Side-chain choices in a minibinder against At3g56030

A binder at this site must cover a nonpolar patch of helical surface while accommodating the arginines and glutamates around it. The target is the mitochondrial pentatricopeptide repeat-containing protein At3g56030 of Arabidopsis thaliana, and its partner is a 111-residue minibinder. All structures and binding changes here are computed, not measured.

Target sequence: STVNPNPTASPGRRTCVEFDNLIFKAGSSGDFEAVRRLLNSRVVNACFNTTATFKFLTNTDSYSSSLEDLRRILPQTDAGYTRKHSYETLIARLCKLGRIDDALVLINDMAIGEFGLSTCVFHPILNTLTKKNRIEEAWRVVELMRSHAIPVDVTSYNYFLTSHCYDGDVAEASRVLRKMEEEEEGVMSPDTRTYDALVLGACKSGRVEAAMAILRRMEEEGLSVLYATHAHVIGEMVESGYYALSVEFVMAYAGKDKRLDEENLGSLASKLIKRKRFKEAKMVLKEMSVRGLRMGDALREFHEKNVLQS

Starting binder: SRRYLLMLIEFLIMMATELIQEALEALDRGDYETARKLLDEAIELLKLALEYAKRLGNEELIRLIEKLLELVEKARQAIERGDVRKARELLREAARKLLEALEELRELEKR

Modelled complex:
Amino acid sequence: STVNPNPTASPGRRTCVEFDNLIFKAGSSGDFEAVRRLLNSRVVNACFNTTATFKFLTNTDSYSSSLEDLRRILPQTDAGYTRKHSYETLIARLCKLGRIDDALVLINDMAIGEFGLSTCVFHPILNTLTKKNRIEEAWRVVELMRSHAIPVDVTSYNYFLTSHCYDGDVAEASRVLRKMEEEEEGVMSPDTRTYDALVLGACKSGRVEAAMAILRRMEEEGLSVLYATHAHVIGEMVESGYYALSVEFVMAYAGKDKRLDEENLGSLASKLIKRKRFKEAKMVLKEMSVRGLRMGDALREFHEKNVLQS
Amino acid sequence: SRRYLLMLIEFLIMMATELIQEALEALDRGDYETARKLLDEAIELLKLALEYAKRLGNEELIRLIEKLLELVEKARQAIERGDVRKARELLREAARKLLEALEELRELEKR
Repeated sequence: STVNPNPTASPGRRTCVEFDNLIFKAGSSGDFEAVRRLLNSRVVNACFNTTATFKFLTNTDSYSSSLEDLRRILPQTDAGYTRKHSYETLIARLCKLGRIDDALVLINDMAIGEFGLSTCVFHPILNTLTKKNRIEEAWRVVELMRSHAIPVDVTSYNYFLTSHCYDGDVAEASRVLRKMEEEEEGVMSPDTRTYDALVLGACKSGRVEAAMAILRRMEEEGLSVLYATHAHVIGEMVESGYYALSVEFVMAYAGKDKRLDEENLGSLASKLIKRKRFKEAKMVLKEMSVRGLRMGDALREFHEKNVLQS
Repeated sequence: SRRYLLMLIEFLIMMATELIQEALEALDRGDYETARKLLDEAIELLKLALEYAKRLGNEELIRLIEKLLELVEKARQAIERGDVRKARELLREAARKLLEALEELRELEKR
């Protein structure tokens, strides 16, 4: 057809990005009544808050005035999903800014106001504290959850486990796993992120064959395997000098997910080039080309000069 | 779920296997402090695997892991008293039992 069959249609409703932009303008100008109205109306328009919703709140606004205004208007938002999600989003924003004490103030506001406190509002707090290696504070937050009768879930424990495994601290990781087992009545079951953390811990401890065997088993069973899990194993193989094995590993998993293949083979090729393992890198790049996988600019340049020219 | 639990148990047993093999190598070079540390780590992993095996409810796997713990603990004690020959013997027996545990896990996965 010589005619464009898909003319641009006029939008009939605001998008989530448009709502975030309006909230940013209102919040930046101090119009918190407008912020309240926009938070209510976006839900009516089938939009939910995003990581950008409270982006107007920054650390250069270190005065507590913007947060205090938000604390005033949030109880005035529509009850139910709107209010709960707005608190969750703001708590997550405060955690991104490193303002954990302020996030805990919001937890207390939710508790006093009986605004539907739940496990998910605690997740960004626990994630931030464990990533910053503030483990004792993170356990005190778990105690706070228990004091409000909020269940501690597998996601919560996985933050602790991932932190200890990142440090290669198998002993502390096993203590977290024991705490998970001590939870009442089998409420707690290891999930894919639990395995991801354990694979990371094995890799950081130099136990790459154990990590690989479990990862391969998960793939053979058709279980969803996190991208980060493959990246941990690839990184450790190269760090430990298992160059030929690393090539075999990525080839064994290739063919199931094109985006995963692009990340794994590309990352491996880059790491091999940095280690001056050019023979292995050429093998990986040749395979990427044969499979039609995208390369970044640096890899494409290397491939054109070193593989295609030969 | 049962599948994730089986995979976790297998992972822990495979980690312990590598630790035990490394401990045997440390014994061969006379590095008894490293050998003891590696066995302590293996014991912690096997204790956790036992907890998950009990949750799974498989008596044969429970029995195998309990025997593994006994062997590794006795090997650590043998190292502490300088009986390297005994420690090596116990760790080799533990390695054989680890293979049995892995076989049992693979049979459970087929069910």

Each mutant is made from and compared with the reference, the best design so far.

1. Q: Binder Glu10 rests against target Ile214 and forms a salt bridge with Arg217. Is there any binding benefit from E10T? A: None; it is a predicted liability. No reliable pose emerges, but threonine presumably lacks the charge and reach to pair with Arg217.

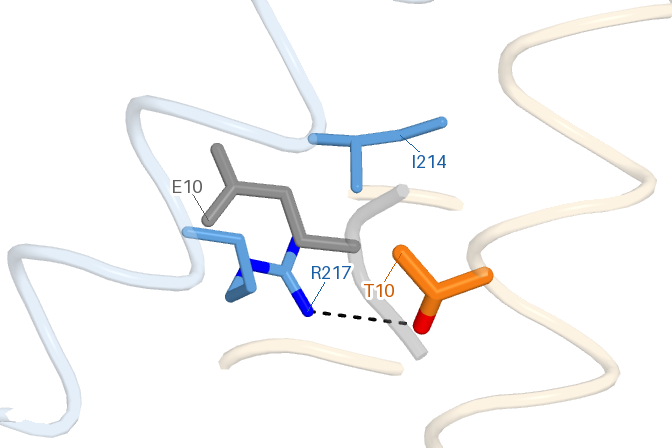
E10T near target Ile214 and Arg217, with the old side chain gray, the new one orange and target residues blue. Throughout, dashed lines are the polar contacts of just the one model drawn; the text goes by what most predictions agree on, which may be fewer bonds.

2. Q: Binder Arg55 pairs with target Glu181 and hydrogen-bonds to the Met188 backbone. Is R55D an improvement or a regression? A: A predicted regression. The mutant's placement is uncertain; aspartate may be too short to replace the lost interactions.

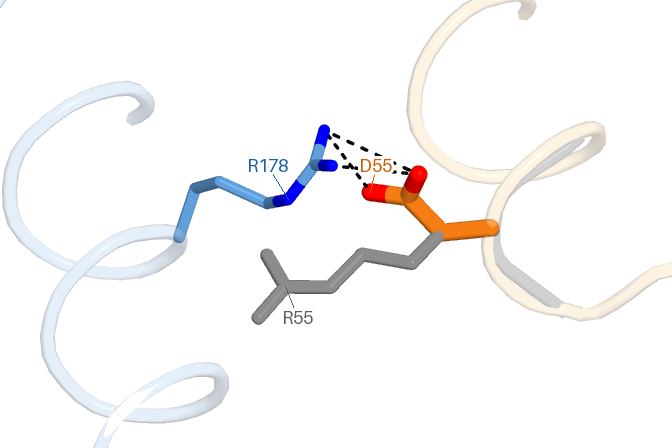
R55D near target Arg178, with the old binder overlaid on the new pose.

3. Q: R55E replaces that same arginine, the partner of target Glu181 and Met188. Is it beneficial, detrimental or neutral? A: Strongly beneficial in the prediction, and this mutant becomes the reference. Glu55 forms a salt bridge with target Arg178, despite lying near Glu182. The binder shifts, and its Arg2 now pairs with target Glu181. Since aspartate carries the same charge, glutamate's extra methylene probably makes the difference.

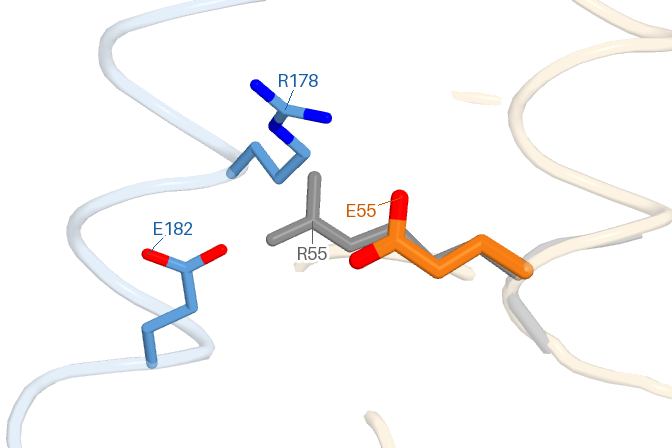
R55E near target Arg178 and Glu182, with the old binder overlaid on the new pose.

4. Q: Binder Met7, in helix 1, now sits against target Pro190, Thr194, Tyr195 and Leu198. Does M7W reduce binding? A: Yes, predicted binding falls sharply. Tryptophan reaches target Leu177 and Arg217 but leaves Thr194, and binder Arg2 loses its salt bridge. The bulky ring may push the start of the helix out of position.

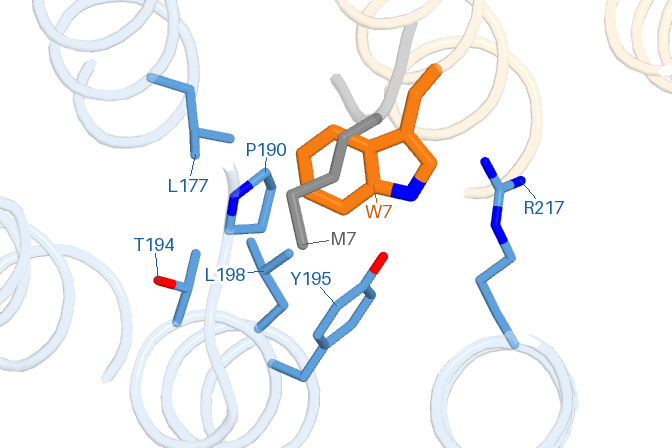
M7W among target Leu177, Pro190, Thr194, Tyr195, Leu198 and Arg217.

5. Q: Binder Glu22 forms a salt bridge with target Arg207. Should we expect E22Q to improve the binder? A: No, expect no meaningful change, so Glu22 stays. Glutamine hydrogen-bonds to Arg207, which also gains a salt bridge from binder Glu41. Together these may compensate for the missing charge.

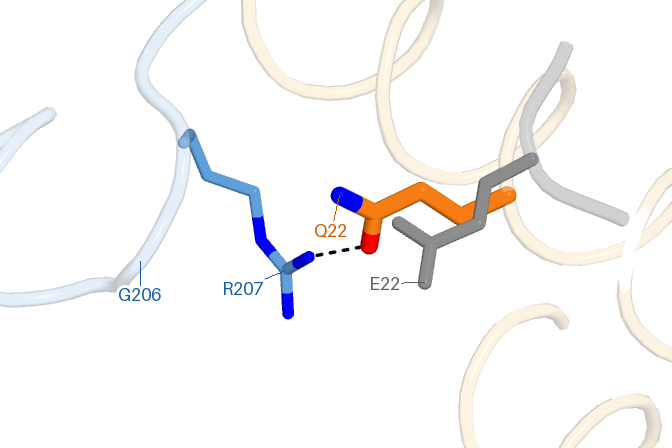
E22Q beside target Gly206 and Arg207.

6. Q: Is there any binding benefit from M7T, which replaces the methionine lying on target Pro190, Thr194, Tyr195 and Leu198? A: None; it is a large predicted liability. No dependable pose is available, but small, polar threonine probably covers this nonpolar patch poorly.

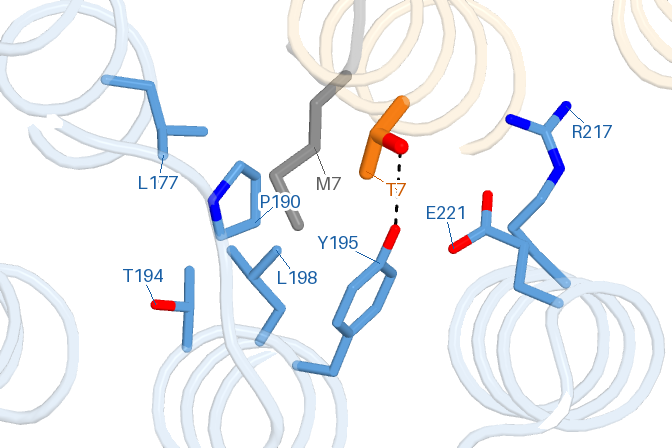
M7T with target residues including Pro190, Thr194, Tyr195 and Leu198.

7. Q: M7L changes the methionine on that same patch. Is this mutant an improvement or a regression? A: A predicted improvement, and it becomes the reference. Leucine keeps target Pro190, Tyr195 and Leu198, while binder Arg2 adds a backbone hydrogen bond to target Glu181. Leucine may fill the space with less flexibility to surrender than methionine.

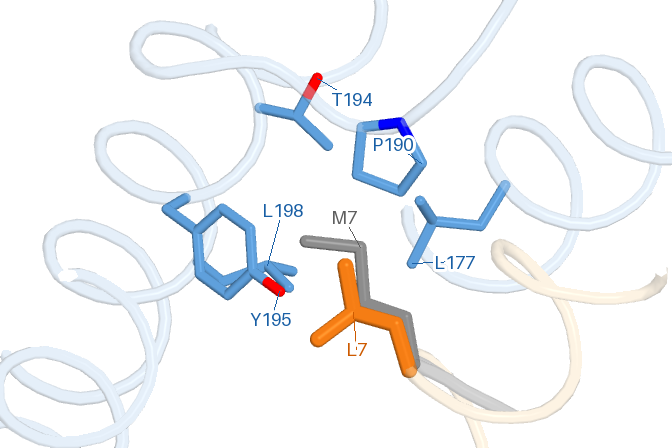
M7L among target Leu177, Pro190, Thr194, Tyr195 and Leu198.

8. Q: Binder Arg2 contacts target Glu181, and binder Phe11 lies against target Leu198, Ala202 and Ile214. Is R2K with F11R beneficial, detrimental or neutral? A: Severely detrimental in the prediction, with no trustworthy pose. Placing a charge against nonpolar residues at position 11 is a plausible cause, although neither substitution is tested alone.

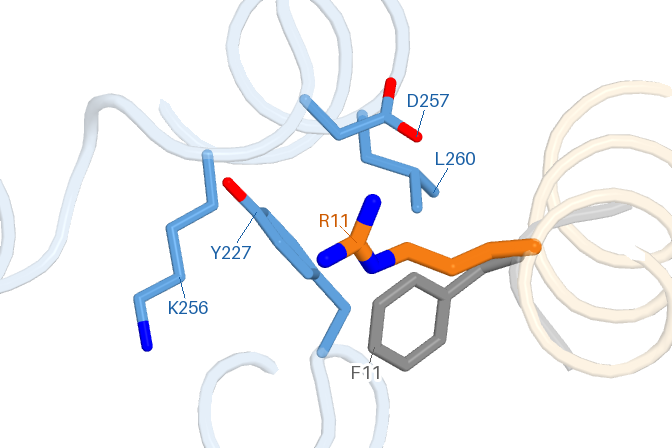
F11R with target Tyr227, Lys256, Asp257 and Leu260, the old binder overlaid on the new pose.

9. Q: Binder Leu7 and Phe11 cover adjoining surfaces that share target Leu198. Does L7I with F11K reduce binding? A: Yes, modelled binding drops steeply, and the pose is uncertain. Burying lysine is probably costly, but isoleucine's branching next to the backbone could also contribute.

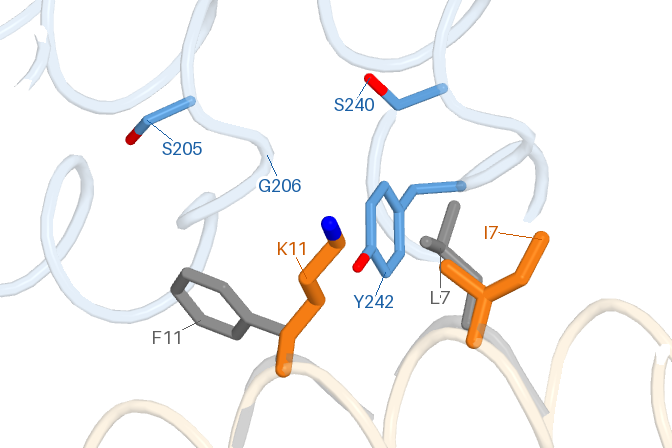
L7I and F11K with target Ser205, Gly206, Ser240 and Tyr242, the old binder overlaid on the new pose.

10. Q: In binder helix 4, Arg106 touches target Arg217 and pairs with Glu220, while binder Glu109 pairs with target Arg217 near Glu221. Should we expect R106W with E109D to help? A: No, expect a decline. Trp106 lies against Arg217, and Asp109 keeps the old glutamate's neighbors. Losing the Glu220 salt bridge may outweigh relief from arginine repulsion, though the substitutions' effects cannot be separated.

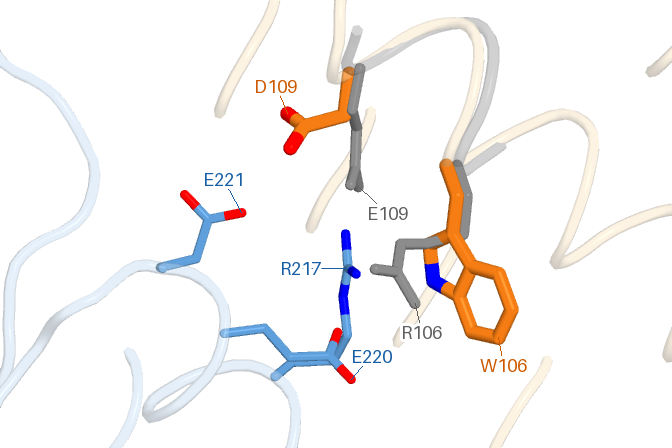
R106W and E109D near target Arg217, Glu220 and Glu221.

11. Q: Binder Phe11 touches target Leu198, Ala202 and Ile214, and binder Met14 touches target Ala213. Is there any binding benefit from F11W with M14L? A: Yes, a slight predicted benefit, and both enter the reference. Trp11 contacts target Cys165, Val170, Ala173, Leu198, Gly201 and Ile214, and hydrogen-bonds to the Leu198 backbone. Leu14 meets target Ala210, Ala213 and Ile214. Broader nonpolar coverage and the indole's hydrogen bond may explain the gain.

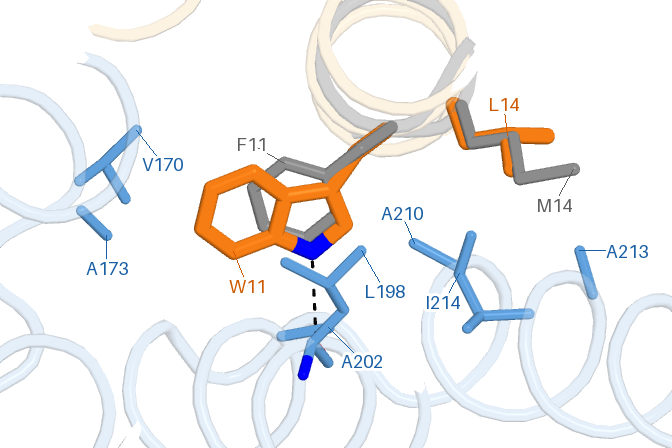
F11W and M14L among target Val170, Ala173, Leu198, Ala202, Ala210, Ala213 and Ile214.

12. Q: Binder Leu7 rests on target Pro190, Tyr195 and Leu198. Is L7T an improvement or a regression? A: A slight predicted regression. Threonine no longer reaches Leu198, which probably loosens the packing. The penalty is milder than for M7T, perhaps because binder Trp11 and Leu14 now help hold the helix.

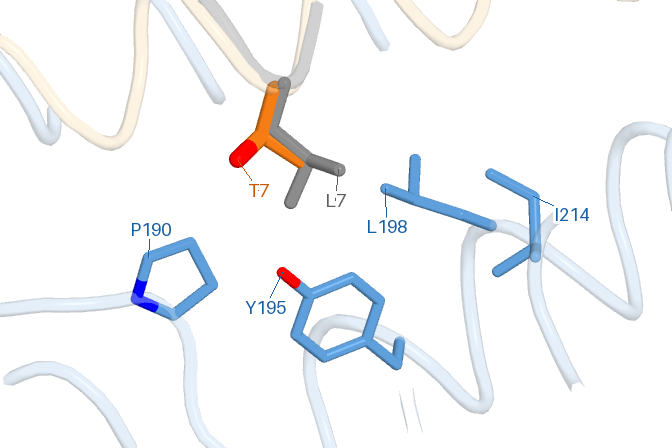
L7T near target Pro190, Tyr195, Leu198 and Ile214.

13. Q: Binder Leu14 touches target Ala210, Ala213 and Ile214. Which label fits L14M: beneficial, detrimental or neutral? A: Neutral in the prediction, so Leu14 stays. Methionine keeps both alanines but loses Ile214. Because reverting position 14 changes little, Trp11 probably accounts for the small gain in mutant 11.

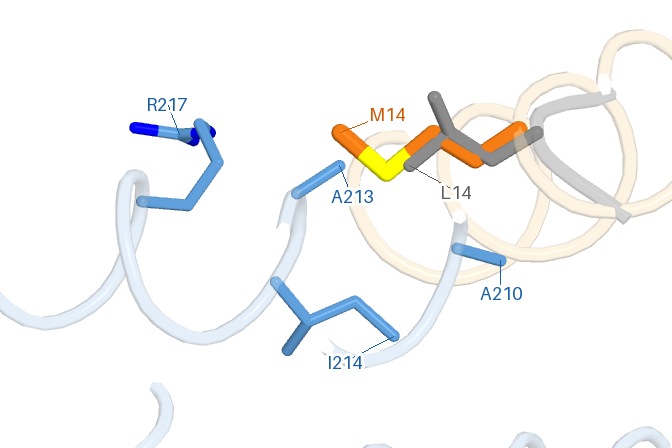
L14M near target Ala210, Ala213, Ile214 and Arg217.

14. Q: Binder Arg3 contacts target Glu181, Ser189 and Pro190 and forms a salt bridge with Glu221. Does R3A reduce binding? A: No, predicted binding holds, and the reference is unchanged. Alanine retains the backbone hydrogen bond to Glu181 and the Pro190 contact. The lost interactions apparently add little, perhaps because water competes for them.

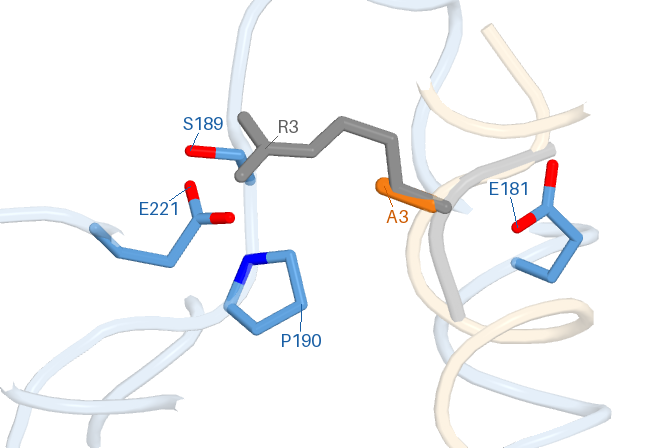
R3A near target Glu181, Ser189, Pro190 and Glu221.

The best design overall is mutant 11, which carries M7L, F11W, M14L and R55E and is predicted to bind far better than the starting binder.

Final sequence: SRRYLLLLIEWLILMATELIQEALEALDRGDYETARKLLDEAIELLKLALEYAKELGNEELIRLIEKLLELVEKARQAIERGDVRKARELLREAARKLLEALEELRELEKR

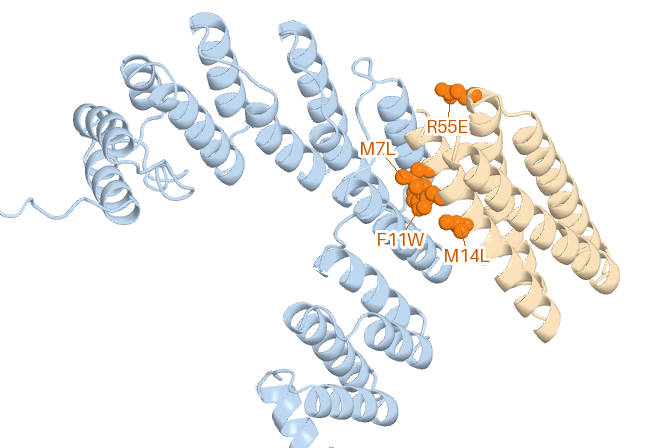
The final complex, with the target pale blue, the binder pale orange and side chains that differ from the start as orange spheres.

The predictions favor a nonpolar stripe along binder helix 1. Position 7 does best with leucine against target Pro190, Tyr195 and Leu198. Position 11 suits an aromatic ring, with tryptophan probably a little ahead, and position 14 accepts leucine or methionine.

Around that stripe, they favor glutamate at binder position 55 to reach target Arg178, and at position 10 to pair with target Arg217. Binder Arg106 and Glu109 fare better than the tryptophan and aspartate tried together, whereas the charges at positions 3 and 22 each appear dispensable. The predictions discourage tryptophan or threonine at 7, threonine at 10, aspartate at 55 and, judging only from double mutants, a positive charge at 11.